The target was a carboxymuconolactone decarboxylase-like domain-containing protein from Pseudomonadota, with this sequence: MTTLNIHPKKHLPESIHYLYQVHQNILDLDLIARSLYHLVLLRASQINGCAFCVKMHIAEALADGEVQSRLDRLVVWRHCNDYTDQEKAAFAWVEALTTLHALTDYEPLRITLLKYFSEPQISALTLLIGMINLWNRIAISQH

The starting design was a 64-residue minibinder: SERMREVKRLRRRVALIISMTYFMNPAGSDDDNDEAEELFRDTMDEANKIFDKLEKKVDEEEKQ

Here is the predicted structure of the unmutated complex.
């Protein structure tokens, strides 16, 4: 049986390029530490079930020196001591903005984030979470 | 320093290019995926070696 894959980059290369430029701009601001950047992308990808994205972000994190045990345990980050309180605040934000549960109260999450991040950093983190969710959907749609 | 910040900015840009090249070229089989993944890992490793050397050189020159 032939698999039918539809690739947005093939048909809409300019739109994909603009999305790439937005992603590059977020990184150019240098507001989010590299280790946290990879974990944020990985966590969102795990929640969304993007197998390709999970593999890719694990490889990216390892290339930048991340420890395998921290990657292995990210799915249960609440229940282990491998992460700082700052990282855990970001992971909670990733989960809230990825699941978008109707009853979620975002204010306590913002209060916690402000303990560790500036408003520009929270804005960059928020935009990054939106970007990875978009990329996850593109990747999933192609398979 | 400004030079170090610029080098690190370029490093992040190059890493994103490598990742997006891999992301945007999905293979149709497990064997093709393995080859693409290996190329991605090898390319990222090579880029990291280059930037590690460059950052060390910049760091050493700024200590003079």

The site was mostly helical. On the target, Phe52, Met56, Trp135 and Ala139 formed a nonpolar patch, while Tyr20, His23, Gln24 and Leu27 lined a helix leading toward the acidic Asp28 and Asp30. The binder's first helix lay across both regions, and its second met the target from Lys55 to Ala63.

All structures and effects on binding came from computer prediction, with nothing measured in the lab. Each variant was built from and compared with the best so far, called the working design.

## Design 1: Phe40→Tyr

Phe40, in the binder's second helix, rested against target Met56 and Ala59. Changing it to tyrosine had a strongly negative predicted effect. The binder could no longer be placed with confidence, so the cause is uncertain, but the added hydroxyl may have been costly to bury against these nonpolar residues.

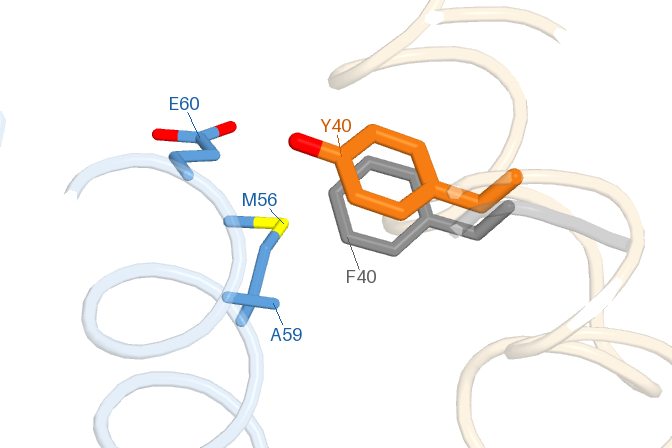
Phe40→Tyr is shown with the old side chain in gray, the new one in orange, and target Met56, Ala59 and Glu60 in blue. Only one of the repeated predictions is pictured each time, with dashes for its possible hydrogen bonds; the text goes by what most predictions agree on, which may be fewer bonds.

## Design 2: Leu16→Phe and Lys49→Arg

Binder Leu16 sat among target Tyr20, His23, Gln24 and Leu27, whereas Lys49 had no consistent partner. The predicted effect of changing both was negative.

Phe16 kept leucine's neighbors and Arg49 stayed out of the interface, but binder Arg12 lost its hydrogen bond to the backbone of target Leu27. The bulkier ring may have nudged the helix, though it was not tested alone.

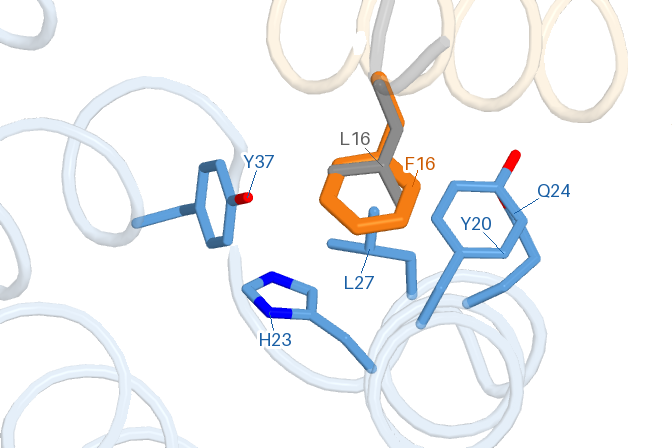
Leu16→Phe beside target Tyr20, His23, Gln24 and Leu27.

## Design 3: Arg12→Leu, Leu16→Tyr and Pro26→Leu

Besides that hydrogen bond, binder Arg12 formed a salt bridge with target Asp30 and touched target Arg34. Leu16 lay along the target's Tyr20 helix, and Pro26 met target His7. Together, the changes had a large negative predicted effect.

No reliable binding arrangement emerged. Removing a charge pair while crowding position 16 could explain this, but the contributions cannot be separated.

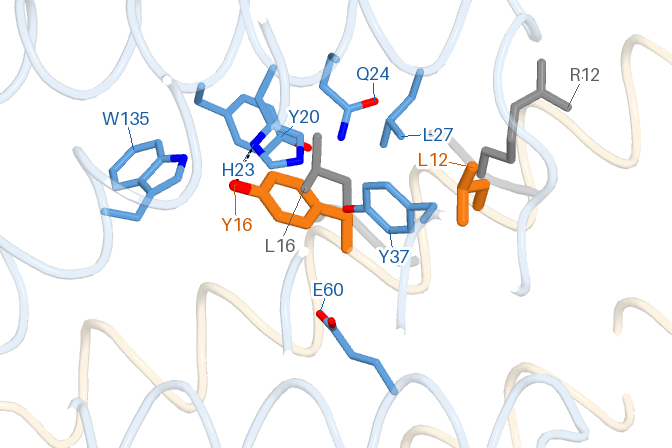
Leu16→Tyr and Arg12→Leu, with target residues including Tyr20, His23, Gln24 and Leu27.

## Design 4: Glu37→Phe

Binder Glu37 lay against target Lys55 and made a salt bridge with it. With phenylalanine there, the predicted effect was positive, and this became the working design.

The ring contacted both Lys55 and Ala59 of the target, suggesting that covering lysine's hydrocarbon stem and a nearby methyl group was worth more than the charge pair. Elsewhere, binder Arg11 gained a salt bridge to target Asp64, while also coming up against the like-charged target Arg34.

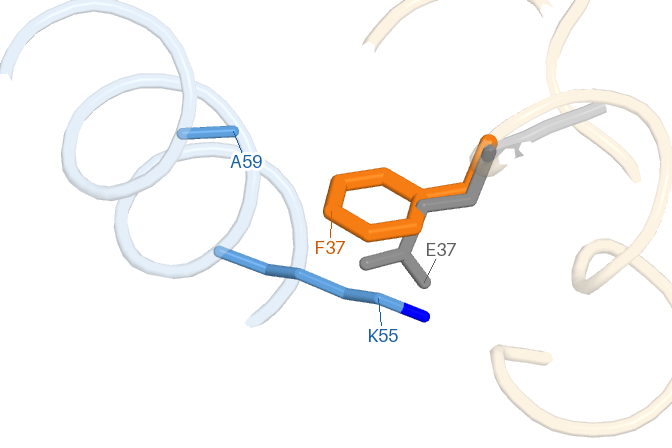
Glu37→Phe next to target Lys55 and Ala59.

## Design 5: Arg9→Tyr, Ile17→Gly and Pro26→Asn

In the new working design, Arg9 grazed target Asp28, Ile17 brushed target Tyr20, and Pro26 leaned on target Phe52. The predicted effect was positive, and all three changes were carried forward.

Tyr9 settled against target Asp28, Gly17 remained marginal, and Asn26 stayed on target Phe52. In the binder's loop, Ala27 now reached target Phe52 and Ala139, and the Gly28 backbone hydrogen-bonded to target Asn5. Replacing the rigid proline may have let the loop fit better, although no change was isolated. The losses included a salt bridge from binder Asp34 to target Lys55.

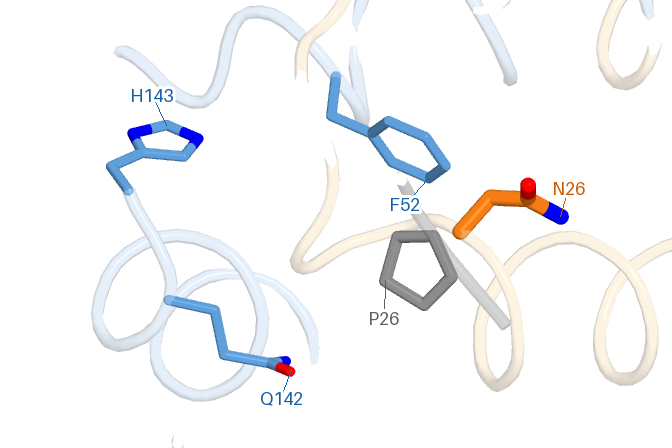
Pro26→Asn with target Phe52, Gln142 and His143.

## Design 6: Tyr22→Gly

The ring of binder Tyr22 covered target Phe52 and Met56. Removing it produced a strongly negative predicted effect.

Glycine made no lasting contact, and binder Ala27 also came away from target Phe52. The likely cost was leaving nonpolar surface uncovered, perhaps compounded by glycine's tendency to loosen a helix.

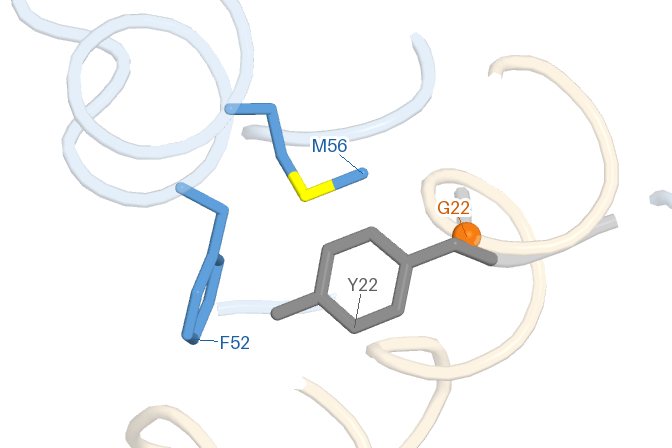
Tyr22→Gly beside target Phe52 and Met56.

## Design 7: Tyr22→Phe, Phe23→Tyr and Phe37→Tyr

Each change added or removed a hydroxyl. Binder Tyr22 and Phe23 shared target Phe52 and Met56, with Phe23 also reaching target Trp135, Ile138 and Ala139. Phe37 lay on target Lys55 and Ala59. The predicted effect was negative by a wide margin.

The rings kept most of their partners, and Tyr23 even hydrogen-bonded to the target backbone at Trp135 and Ala139. Those bonds may not have repaid the cost of stripping water from a hydroxyl, though either of the other changes could have contributed.

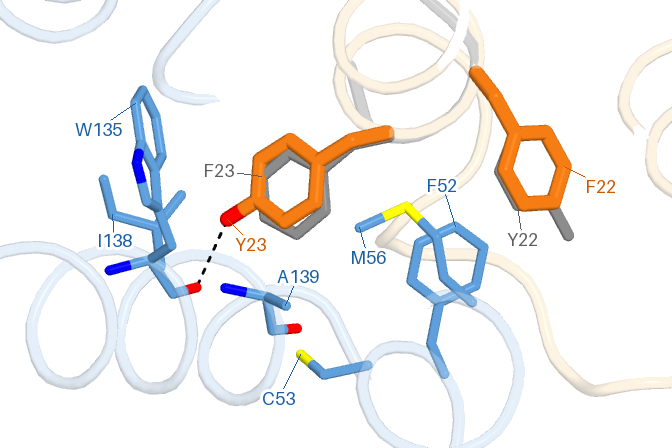
Phe23→Tyr and Tyr22→Phe among target Phe52, Met56, Trp135, Ile138 and Ala139.

## Design 8: Leu16→Phe and Phe37→Leu

This design swapped binder Leu16, on the target's Tyr20 helix, with Phe37, on target Lys55 and Ala59. The exchange had a negative predicted effect.

Phe16 again kept the same neighbors, while Leu37 fell short of target Ala59, and binder Arg11 lost its salt bridge to target Asp64. Too much bulk at one position and too little reach at the other are both plausible causes.

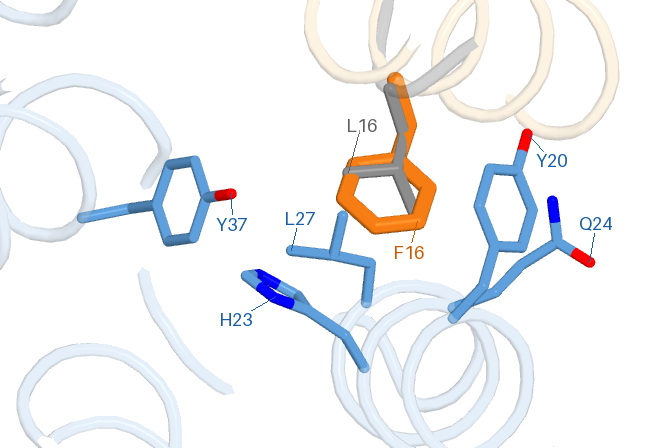
Leu16→Phe with target Tyr20, His23, Gln24, Leu27 and Tyr37.

## Design 9: Gly28→Ser

Gly28, in the binder's loop, held target Asn5 through a backbone hydrogen bond. The predicted effect of serine was neutral, so glycine stayed.

Ser28 preserved the bond and added contacts with target His7 and Gln142. There seemed to be room for a small side chain, but little reward for it.

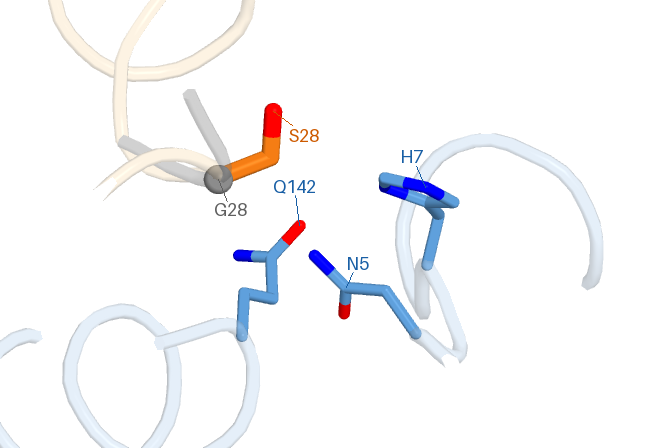
Gly28→Ser near target Asn5, His7 and Gln142.

## Design 10: Tyr9→Arg and Asp45→Ile

Binder Tyr9 rested on target Asp28, and Asp45 only skimmed target Ala63. Here the predicted effect was positive, and both changes entered the working design.

The restored Arg9 still touched target Asp28, Ile45 sat against target Ala63, and binder Asn48 gained contact with target Asp64, although Arg13 lost a hydrogen bond to target Gln24. Arginine suits an acidic neighborhood and isoleucine suits alanine's methyl group, so either or both may have helped.

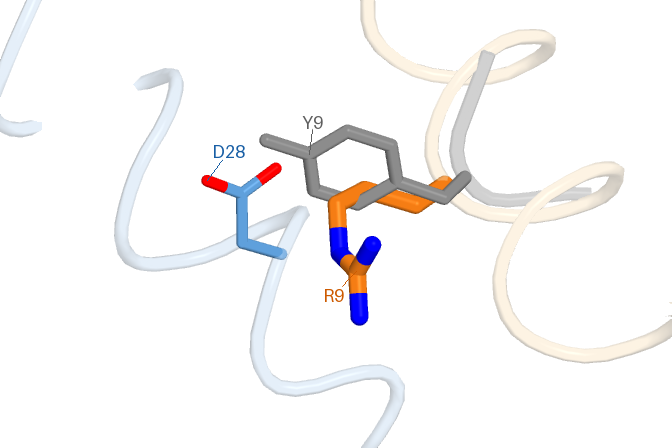
Tyr9→Arg beside target Asp28.

## Design 11: Arg12→Glu, Phe23→Met and Met44→Asp

Binder Arg12 paired with target Asp30, Phe23 spanned the nonpolar patch, and Met44 touched target Ala63. Replacing all three gave a negative predicted effect.

Glu12 put a negative charge near target Asp30, Met23 missed target Ile138 and Ala139, and Asp44 made only glancing contacts. Binder Asn48 also lost its hydrogen bond to the backbone of target Ala63. Repulsion and thinner packing probably shared the blame.

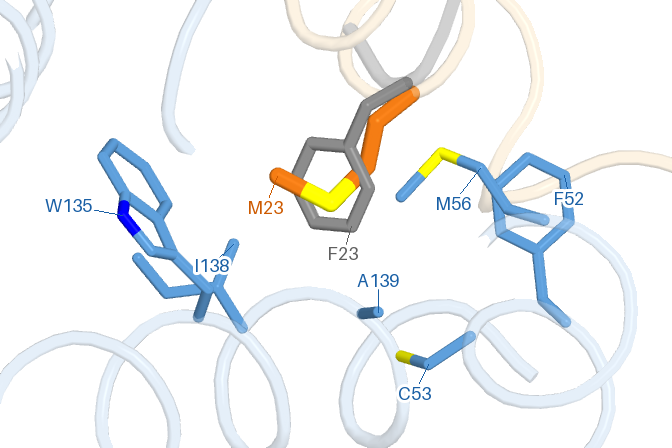
Phe23→Met with target Phe52, Met56, Trp135, Ile138 and Ala139.

## Design 12: Met24→Tyr and Ala27→Val

Binder Met24 contacted target Lys9, Ile16 and Trp135, while Ala27 met target Phe52 and Ala139. The predicted effect was negligible, and neither change was kept.

Both larger side chains had the same partners as before. These positions appeared to tolerate extra bulk, unless two opposing effects canceled.

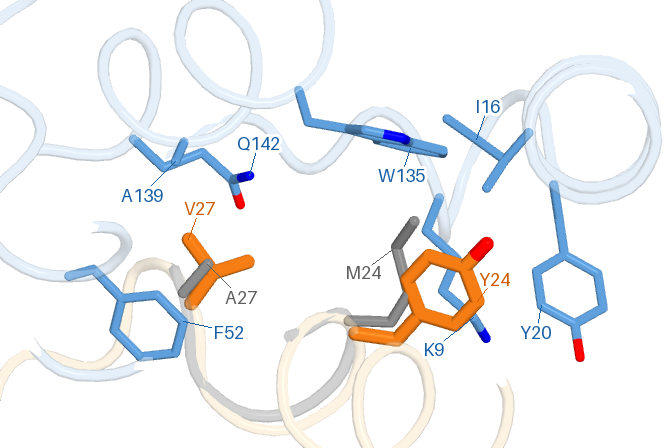
Met24→Tyr and Ala27→Val among target Lys9, Ile16, Phe52, Trp135 and Ala139.

## Design 13: Arg9→Val, Arg13→Leu and Gly28→Ile

Both binder arginines engaged target Asp28, Arg13 through a salt bridge, and the Gly28 backbone bonded to target Asn5. The combined predicted effect was sharply negative.

The modeled complex was too uncertain to read contacts from. Losing two positive charges beside an acidic surface may have hurt, as may forcing a bulky, branched residue into the loop.

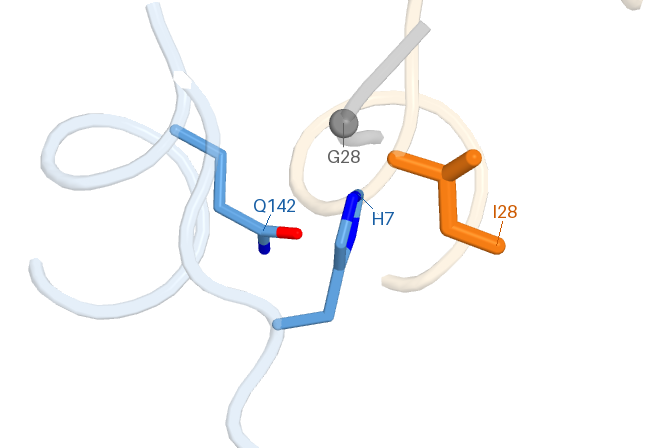
Gly28→Ile near target His7 and Gln142, with the variant laid onto the working design's pose.

## Design 14: Arg13→Asn, Leu16→Phe and Met20→Val

Along the binder's first helix, Arg13 met target Gln24 and Asp28, Leu16 lay on the target's Tyr20 helix, and Met20 bridged target Tyr20 and Trp135. The predicted effect came out negative.

Asn13 hydrogen-bonded to target Gln24 but offered no salt bridge, and Val20 did not reach target Trp135. Either loss could account for the result, as could the bulk of Phe16, whose partners were unchanged.

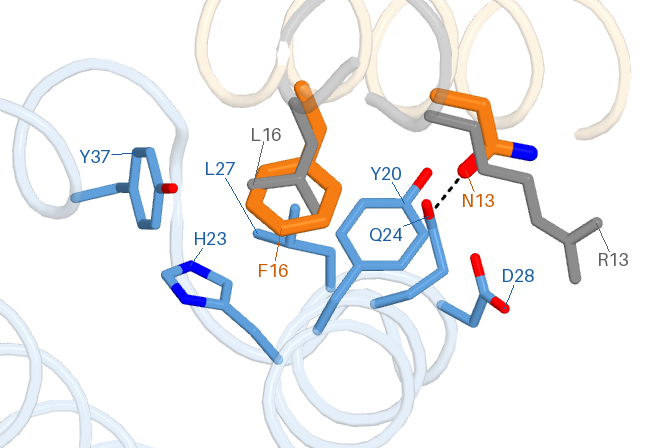
Leu16→Phe and Arg13→Asn facing target Tyr20, His23, Gln24, Leu27 and Asp28.

## Design 15: Arg11→Leu and Met20→Gly

Binder Arg11 made a salt bridge with target Asp64 while lying close to target Arg34, and Met20 touched target Tyr20 and Trp135. A large negative predicted effect followed these changes.

Leu11 hardly reached the target. Gly20 made a backbone hydrogen bond to target Tyr20, but methionine's packing was gone, and binder Met24 lost target Trp135 as well. These losses, along with the salt bridge and the loop's bond to target Asn5, probably outweighed any relief from separating two arginines.

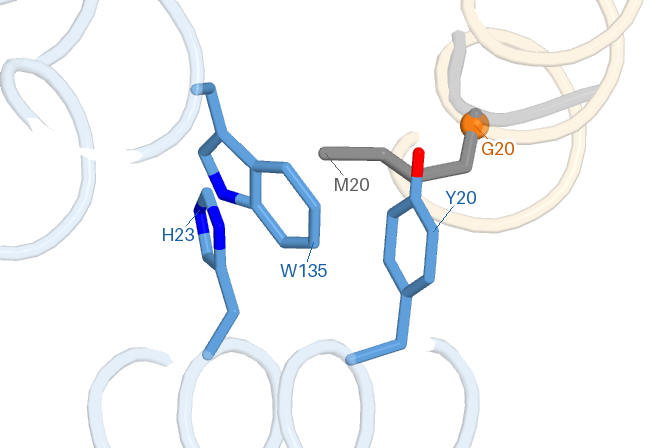
Met20→Gly with target Tyr20, His23 and Trp135.

## Design 16: Gly17→Tyr

Binder Gly17 had only a faint contact with target Tyr20. Tyrosine had essentially no predicted effect and was not retained.

Even this large ring merely brushed the same residue, which suggests that position 17 lay at the fringe of the interface.

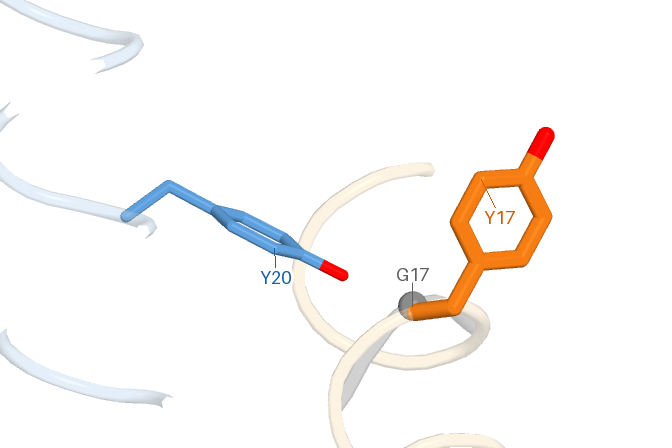
Gly17→Tyr near target Tyr20.

## Design 17: Phe23→Ser, Asn25→Ser and Met44→Gln

Binder Phe23 covered the nonpolar patch, Asn25 grazed target Lys9, and Met44 lay on target Ala63. For this set, the predicted effect was negative.

Ser23 retained only target Phe52, Ser25 had no regular partner, and Gln44 skimmed target Glu60 and Ala63. Binder Met24 and Ala27 lost nonpolar contacts too. The missing ring seems the likeliest cause, although it was not isolated.

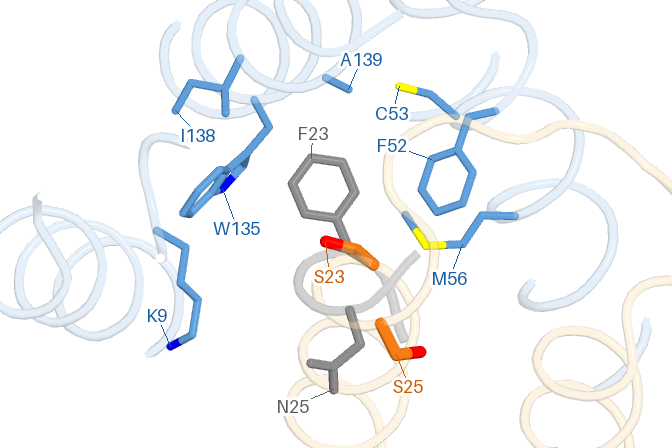
Phe23→Ser and Asn25→Ser with target residues including Lys9, Phe52, Met56 and Trp135.

## Design 18: Tyr22→Leu

Leucine replaced binder Tyr22, which sat on target Phe52 and Met56. Its predicted effect was negative, so tyrosine stayed.

Leu22 touched the same residues, so the contacts alone do not explain the drop. It was milder than with glycine, consistent with a smaller nonpolar side chain doing part of tyrosine's job.

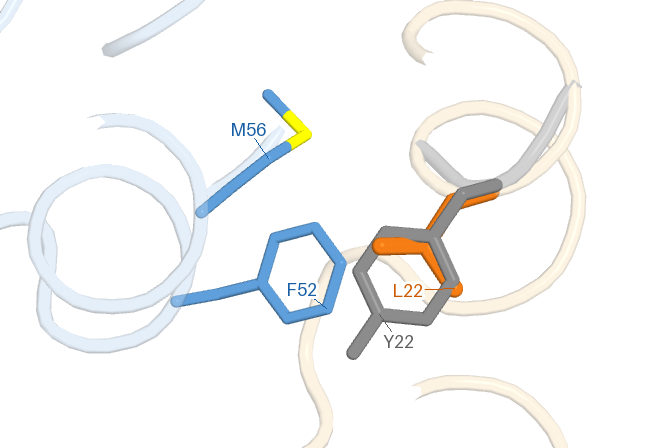
Tyr22→Leu against target Phe52 and Met56.

## The best design

Design 10 ranked highest, with a strongly positive predicted effect relative to the start. It carried Ile17→Gly, Pro26→Asn, Glu37→Phe and Asp45→Ile, while position 9 had returned to arginine.

Its sequence was: SERMREVKRLRRRVALGISMTYFMNNAGSDDDNDEAFELFRDTMIEANKIFDKLEKKVDEEEKQ

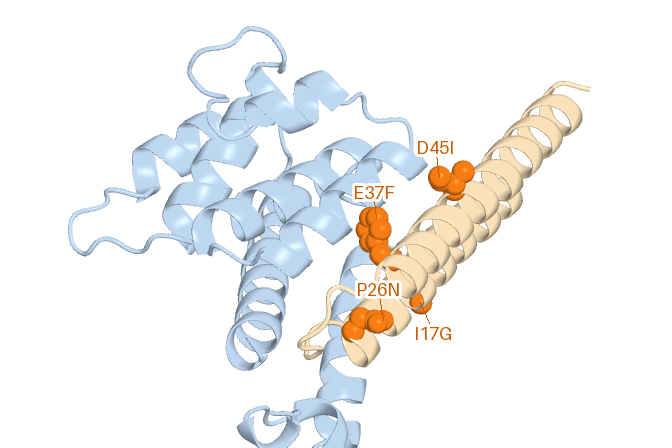
The whole complex, with the target in pale blue, the binder in pale orange, and side chains that differ from the start as orange spheres.

## What this target wants

The predictions favored a nonpolar center on the binder's first helix: Tyr22 and Phe23 over the target's Phe52 and Met56 patch, a long side chain such as Met20 reaching target Trp135, and Leu16 against the target's Tyr20 helix. Beside this, the best design placed Arg9, Arg12 and Arg13 opposite target Asp28 and Asp30, and Arg11 opposite target Asp64. On the second helix, the predictions preferred phenylalanine at 37 and 40, and possibly nonpolar residues at 44 and 45 over target Ala63.

Binder positions 17, 24 and 27 appeared tolerant, and 28 accepted glycine or serine. The clearest things to avoid were shrinking Tyr22 and adding a hydroxyl to Phe40. Designs that put a ring at 16, shortened Met20, replaced Phe23 or removed a salt-bridging arginine were also predicted to bind less well, though those changes were only ever tested alongside others.